Q: What is the target, and where does the binder sit on it?

A: It is a FIMAH domain-containing protein from Oceanobacillus, possibly just one domain of it. The site is mostly helical and mixes acidic side chains with tyrosines and leucines.

Q: Here is the target sequence: MRRDYLVYTVSTADLKNSIEAFVDSGELKNDAARKLNLHLTAVERYEEGADATKVAKHAESFLLLLDQQLEAERISESAYEYLYSDATDMLAMWN

And here is the starting design, an 86-residue minibinder: MSELEILLAELAGLMSEEDFQKVVDTVSDPKMRQLIKPKKARYAIARGLIEEFDKKYKANPMRLRAIILTTFGIFRAAAREAKAEQ

Structure prediction before any mutation:
């Protein structure tokens, strides 16, 4: 099966880099970024242990928190859409 | 072509005709065009479709990512048109 070799996948590091860029540009509030990064750190930890259930849980919590930040106007629409799409792609790797 | 028409053309190349028609039906329905004007409802409705597409297209992450971003853009463009019609 060749899909894993031919398809770009989003890592937690990629998401953290994007979050930092959105904070720097003012599109994402720093305290919202810190909360989002905590879930990504948990994903990293459970990826190392191959705990797919915990990986999926924290990735889903990331998406729910992202929705909350959008509703609270603590993230721009463009930053939200970008992070949502990347996080959904990351979660698809574990389902 | 309008922004909405351009984005719909892009989406048509990314998914099955059945799934594409669901998006078209949603953003073409006069009641739905009014419902998507507020940001909160627009994203809730778009996410509902995206969650369905996630299940069907997850085997190809780049295609899935393109579907998600294009779908968000379609709803934003449709909402913009609906607001301009007032």
């Amino acid at each position: 099966m060749r899909r894993d070799y031919l398809v770009y996948t989003v890592s937690t590091a990629d998401l953290k880099n994007s979050i930092e860029a959105f904070v720097d540009s003012g599109e994402l509030k720093n305290d919202a970024a810190r909360k989002l990064n905590l879930h990504l750190t948990a994903v990293e930890r459970y990826e190392e242990g191959a705990d797919a259930t915990k990986v999926a849980k924290h990735a889903e919590s990331f998406l729910l928190l992202l929705d909350q930040q959008l509703e609270a106007e603590r993230i721009s629409e463009s930053a939200y859409e970008y992070l949502y799409s990347d996080a959904t792609d990351m979660l698809a790797m574990w389902n | 072509m309008s922004e909405l028409e351009i984005l719909l053309a892009e989406l048509a190349g990314l998914m099955s005709e059945e799934d594409f028609q669901k998006v078209v039906d949603t953003v073409s329905d006069p009641k739905m065009r009014q419902l998507i004007k507020p940001k909160k409802a627009r994203y809730a409705i778009a996410r509902g479709l995206i969650e369905e597409f996630d299940k069907k297209y997850k085997a190809n992450p780049m295609r899935l990512r393109a579907i998600i971003l294009t779908t968000f853009g379609i709803f934003r463009a449709a909402a913009r048109e609906a607001k301009a019609e007032q």

How are its variants judged?

A: Each is compared with the running best on which it is built. All structures and effects on binding are computed by a model, not measured.

Q: What does Y43I do?

A: In binder helix 4, Y43 rests against target L70, E77, Y80 and E81 and hydrogen-bonds to both glutamates. The predicted effect is negative. The model cannot place the variant reliably, but isoleucine presumably lacks the reach and the hydroxyl to keep those contacts.

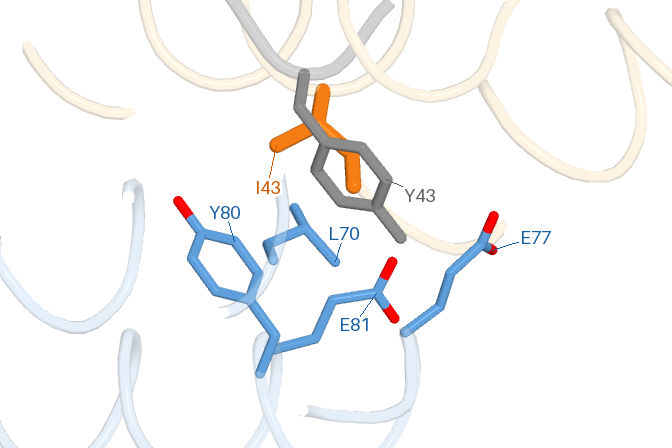
Y43I is shown near target L70, E77, Y80 and E81, with the old side chain gray, the new one orange and target residues blue. These views use one predicted model apiece and draw its polar contacts as dashes; the text goes by what most predictions agree on, which may be fewer bonds.

Q: How about R47M?

A: One turn along, R47 lies against target D67 and Y84, forming a salt bridge with D67 and a hydrogen bond to Y80. This is a predicted loss, with no dependable pose. Methionine is long but uncharged, so it probably forfeits both polar links.

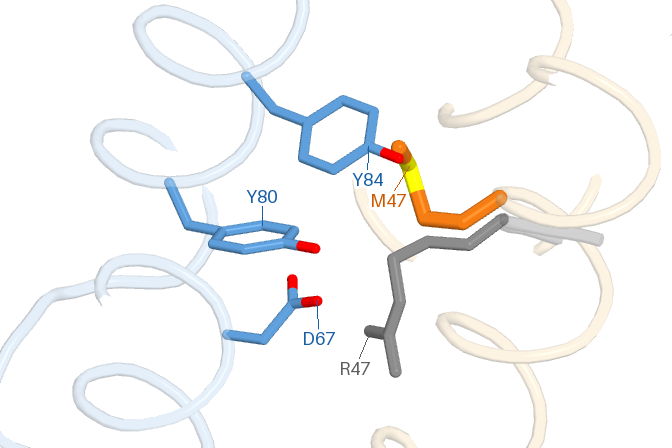
R47M is overlaid on the earlier pose beside target D67, Y80 and Y84.

Q: What happens with D54F?

A: D54, also in helix 4, touches only target T88. The variant is far more likely to bind, by the model, and becomes the running best. F54 covers target T88, L91 and A92, while binder K58 leaves A92. This largely nonpolar patch probably suits a ring better than a carboxylate, which is costly to take out of water.

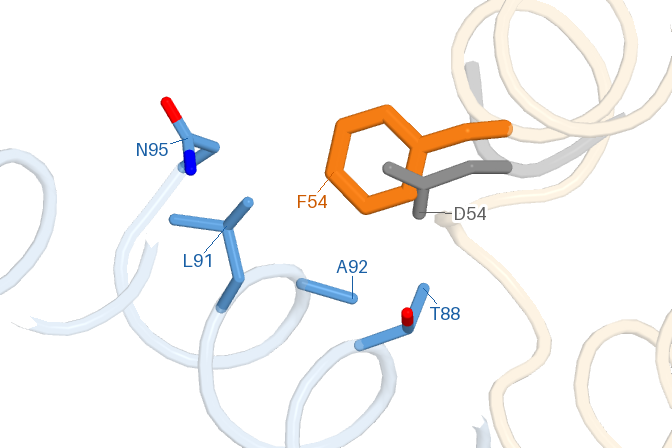
D54F is shown with target T88, L91, A92 and N95.

Q: And F54Y at the same position?

A: F54 lies across those three target residues. Adding a hydroxyl brings a predicted gain, and Y54 is carried forward. It keeps the same partners, and binder P61 now meets target Y8. The hydroxyl may suit a partly exposed position, though the contacts give no clear reason.

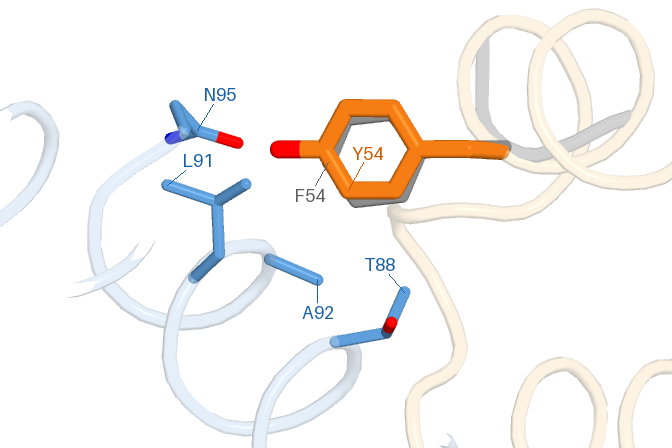
F54Y is shown with target T88, L91, A92 and N95.

Q: What does M62R change?

A: M62, in binder helix 5, leans on Y8 in a target loop. The model makes this variant less likely to bind. Arginine still reaches Y8, so the contacts do not explain the result; a charge may simply be less welcome there.

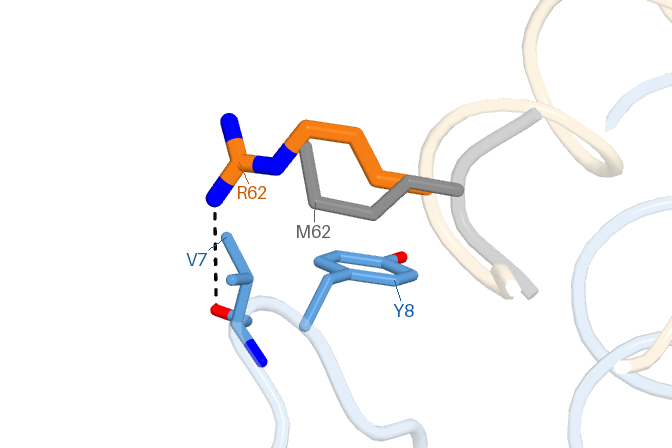
M62R appears beside target V7 and Y8.

Q: What about K58N/L69H?

A: K58 is the binder loop residue that originally touched target A92, and L69 in helix 5 sits against target E81 and S85. The pair gives a large predicted loss. No reliable pose emerges. Histidine may replace leucine's packing poorly, but either mutation could be responsible.

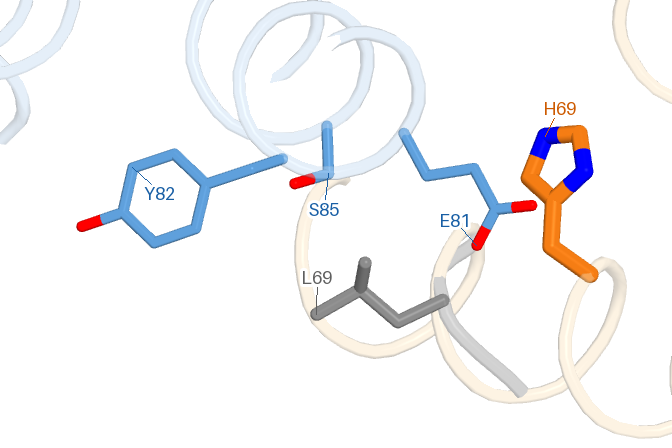
L69H is overlaid on the earlier pose near target E81, Y82 and S85.

Q: How does Y43F/Y54A fare?

A: Y43 hydrogen-bonds to target E77 and E81, while Y54 covers target T88, L91 and A92. The predicted effect is strongly negative, and the binder's placement is uncertain. One mutation removes a bonding hydroxyl and the other a whole ring; both plausibly cost something, in unknown shares.

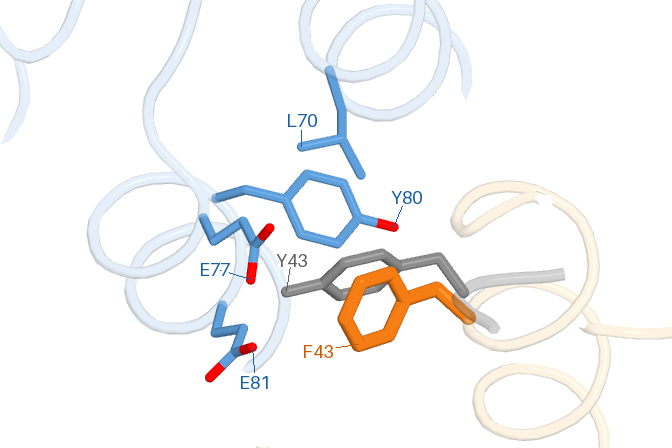
Y43F is overlaid on the earlier pose among target L70, E77, Y80 and E81.

Q: And L69Y?

A: L69 contacts target E81 and S85. Tyrosine there is a predicted loss. Yet it keeps both partners and adds target Y82, while binder K39 gains a hydrogen bond to the backbone of target L70 and binder R65 meets S85. Binder P61 loses target Y8. The contacts hardly explain the outcome, though the ring may be an awkward fit.

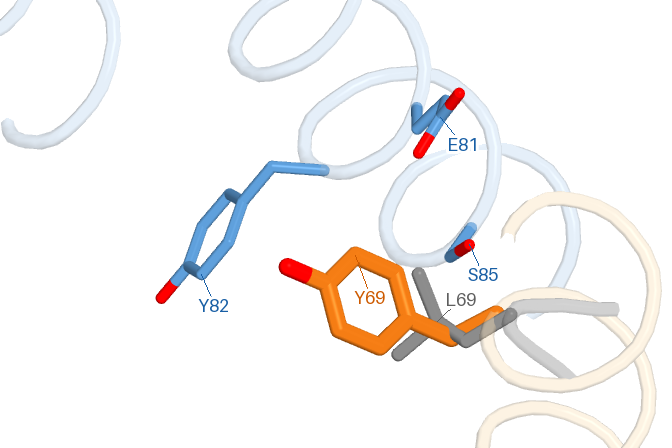
L69Y is shown with target E81, Y82 and S85.

Q: What comes of E17K/I50L?

A: E17, in helix 2, has no lasting contact with the target, and I50 in helix 4 only grazes target Y84. The predicted effect is positive, so both mutations join Y54 in the running best. Neither gains a contact itself. Elsewhere, binder R47 adds a salt bridge to target E71, R65 a hydrogen bond to target S85, and I68 a contact with target Y84. Subtle repacking or a more positive charge near an acidic site could be the cause, but neither mutation is tested alone.

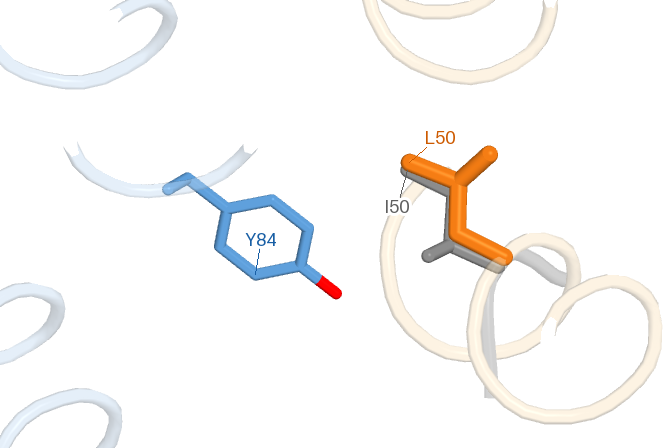
I50L appears next to target Y84.

Q: What does R65L do?

A: From helix 5, R65 hydrogen-bonds to target S85 and forms a salt bridge with target D86. By the model, the variant is far less likely to bind. The leucine finds no steady partner and the pose shifts, costing binder R47, Y54 and L69 their respective contacts with target E71, L91 and E81. The arginine probably helps hold the binder in register.

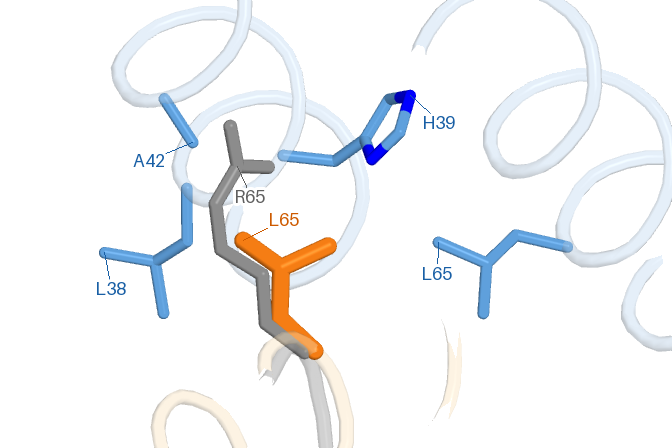
R65L is shown with the old binder overlaid on the new pose, near the target's L38, H39, A42 and L65.

Q: How about R42K/R65F?

A: R42 in helix 4 pairs with target E77, and R65 with target S85 and D86. The predicted loss is large, and there is no trustworthy pose. Lysine keeps the charge with less reach, while phenylalanine cannot form a salt bridge. That fits a need for R65, without clearing R42K of a part.

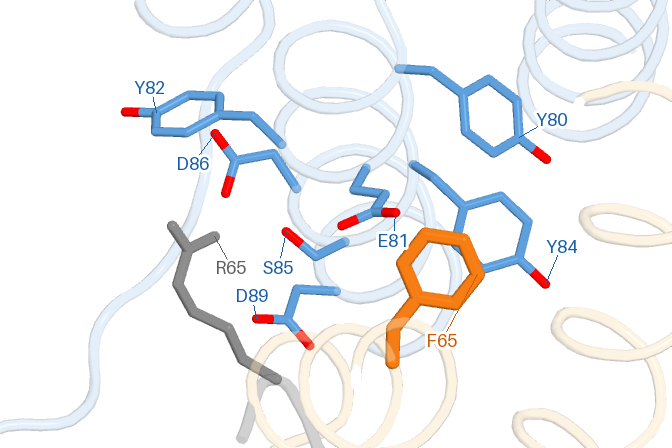
R65F is overlaid on the earlier pose near target residues including S85, D86 and D89.

Q: What happens with Y54Q/I68R?

A: Y54 spans target T88, L91 and A92, and I68 in helix 5 nestles against target Y84, S85 and T88. Together the mutations have a negative predicted effect. Q54 only brushes T88 and A92. R68 keeps isoleucine's partners and adds a hydrogen bond to the S85 backbone and a salt bridge to target D89. Other links come and go, with binder R47 losing target E71. The new polar contacts apparently do not make up for the lost ring packing.

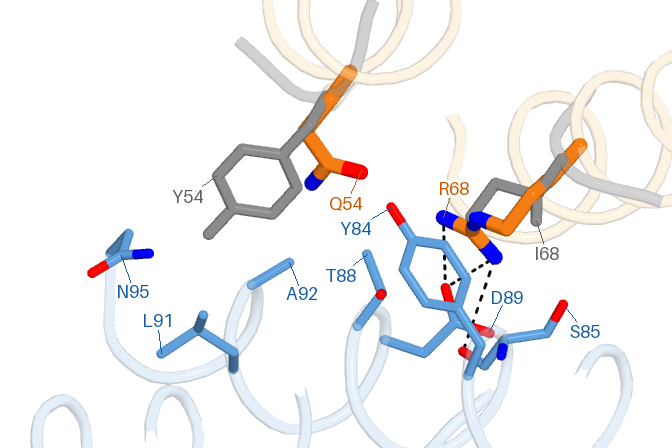
Y54Q/I68R is shown with target Y84, S85, T88, D89, L91, A92 and N95.

Q: And L50F/F72K?

A: L50 skims target Y84, while F72 in helix 5 presses against target Y80, E81 and Y84. Binding becomes much less likely in the model, which settles on no firm pose. Lysine may be a poor substitute for a ring between two tyrosines, or F50 may crowd the interface; the effects cannot be separated.

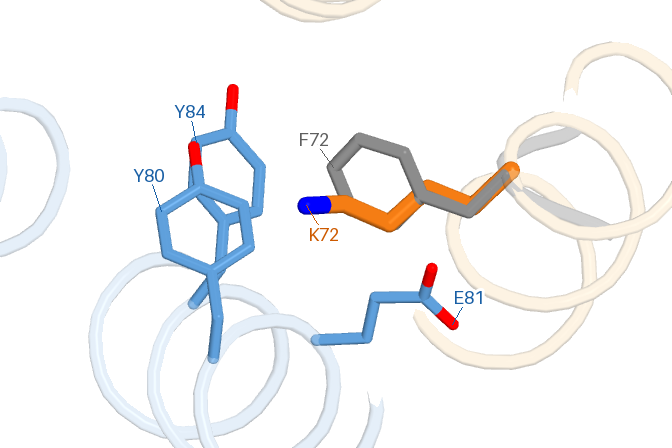
F72K is overlaid on the earlier pose beside target Y80, E81 and Y84.

Q: What does L69S change?

A: L69 rests on target E81 and S85. Serine brings a large predicted loss. It makes no stable target contact, although binder R65 gains a salt bridge to target D89. Serine is probably too small to fill the space, and the tyrosine result suggests that shape matters as well as size.

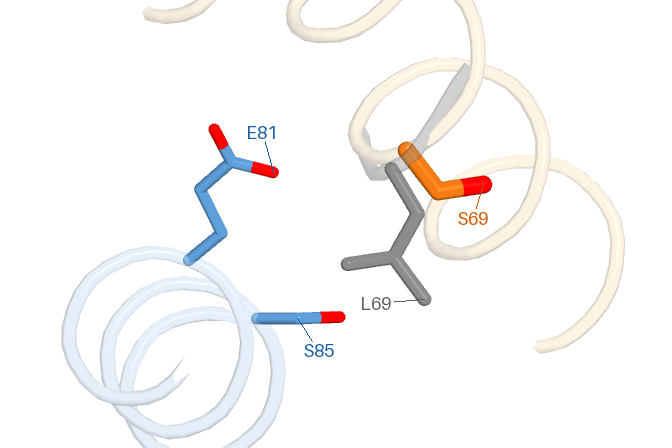
L69S appears beside target E81 and S85.

Q: How does Y54Q/I68V fare?

A: Y54 touches target T88, L91 and A92, and I68 touches target Y84, S85 and T88. The result is a predicted loss. Q54 keeps only T88, whereas V68 gives up T88, which binder L64 now meets. Thinner nonpolar coverage is a likely reason, though neither mutation is isolated.

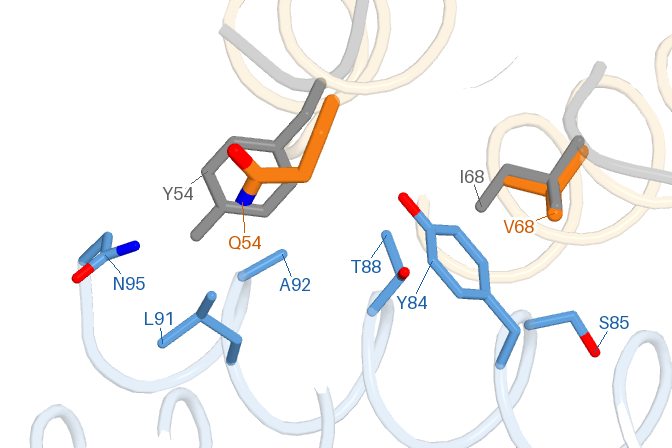
Y54Q/I68V is shown with target Y84, S85, T88, L91, A92 and N95.

Q: What about Y43A?

A: Y43 fits among target L70, E77, Y80 and E81, bonding to the glutamates. Here the predicted effect is strongly negative. Alanine scarcely reaches L70 and Y80; binder K39 also loses target L70 and E77, and R47 its bridge to target E71. Taken with Y43I, this suggests the tyrosine anchors this end of the interface.

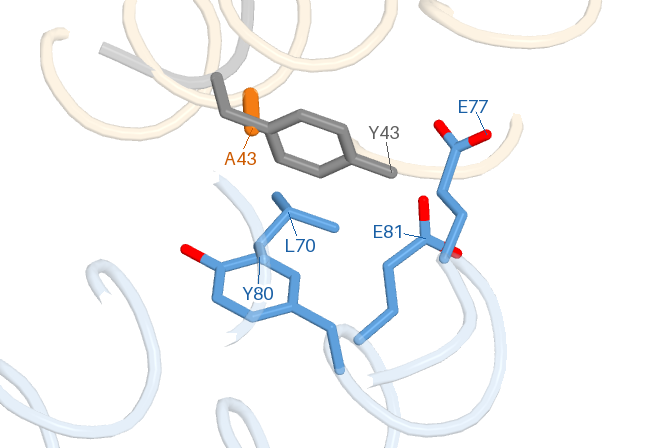
Y43A is shown among target L70, E77, Y80 and E81.

Q: What comes of R42V?

A: R42 forms a salt bridge with target E77. Replacing it gives a large predicted loss. Valine has no steady partner, and binder Y43 loses its hydrogen bond to E77. Binder R47 and L69 also let go of target E71 and S85, respectively, though K58 regains target A92. The arginine may both attract E77 and position it for Y43.

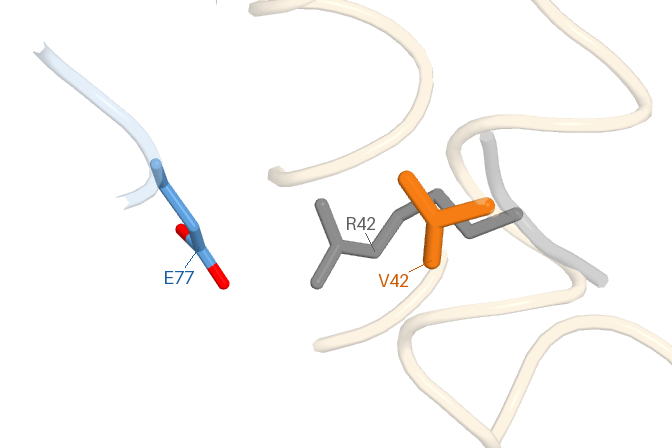
R42V appears next to target E77.

Q: And R42A/L69V?

A: R42 pairs with target E77, and L69 lies on target E81 and S85. The model finds this variant far less likely to bind. A42 has no lasting contact and V69 only grazes S85. Binder K39 picks up a salt bridge to E77, but the hydrogen bonds from binder Y43 to E77 and R65 to S85 disappear. Both shortened side chains probably contribute.

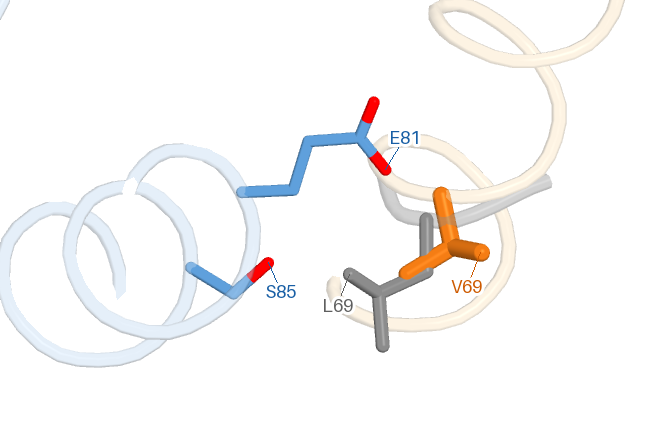
L69V is shown beside target E81 and S85.

Q: Which design is best overall?

A: It carries E17K/I50L/D54Y relative to the start. By the model it is far more likely to bind than the starting design, and its interface is predicted with confidence. Its sequence is: MSELEILLAELAGLMSKEDFQKVVDTVSDPKMRQLIKPKKARYAIARGLLEEFYKKYKANPMRLRAIILTTFGIFRAAAREAKAEQ

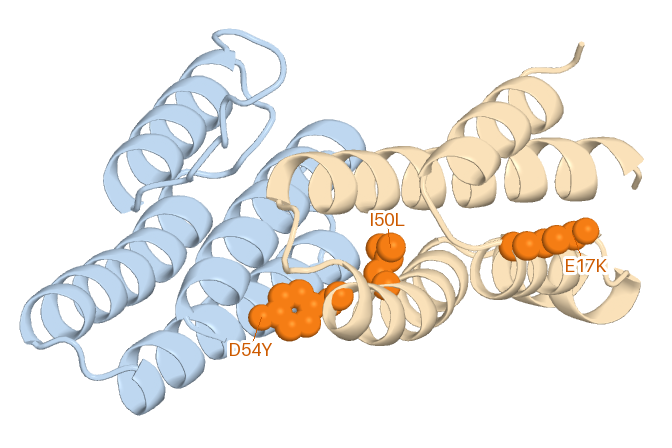
The whole final complex shows the target in pale blue and the binder in pale orange, with the E17K/I50L/D54Y side chains as orange spheres.

Q: So what does this target want from a binder?

A: The predictions favor two binder helices that combine close packing with arginines facing the target's acids. Position 54 does best with an aromatic ring, tyrosine above phenylalanine, over target T88, L91 and A92. Position 43 favors tyrosine, which both packs and bonds to target E77 and E81, and position 69 favors leucine. Binder R42, R47 and R65 supply salt bridges to target E77, to D67 and E71, and to D86, respectively. Methionine is preferred to arginine at 62. Binder I68 and F72 look worth keeping, as do K17 and L50, though that evidence comes only from paired mutations.

The predictions argue against swapping those arginines for nonpolar residues, shrinking the side chains at 43, 54 or 69, and assuming that an extra contact, such as tyrosine makes at 69, improves the fit.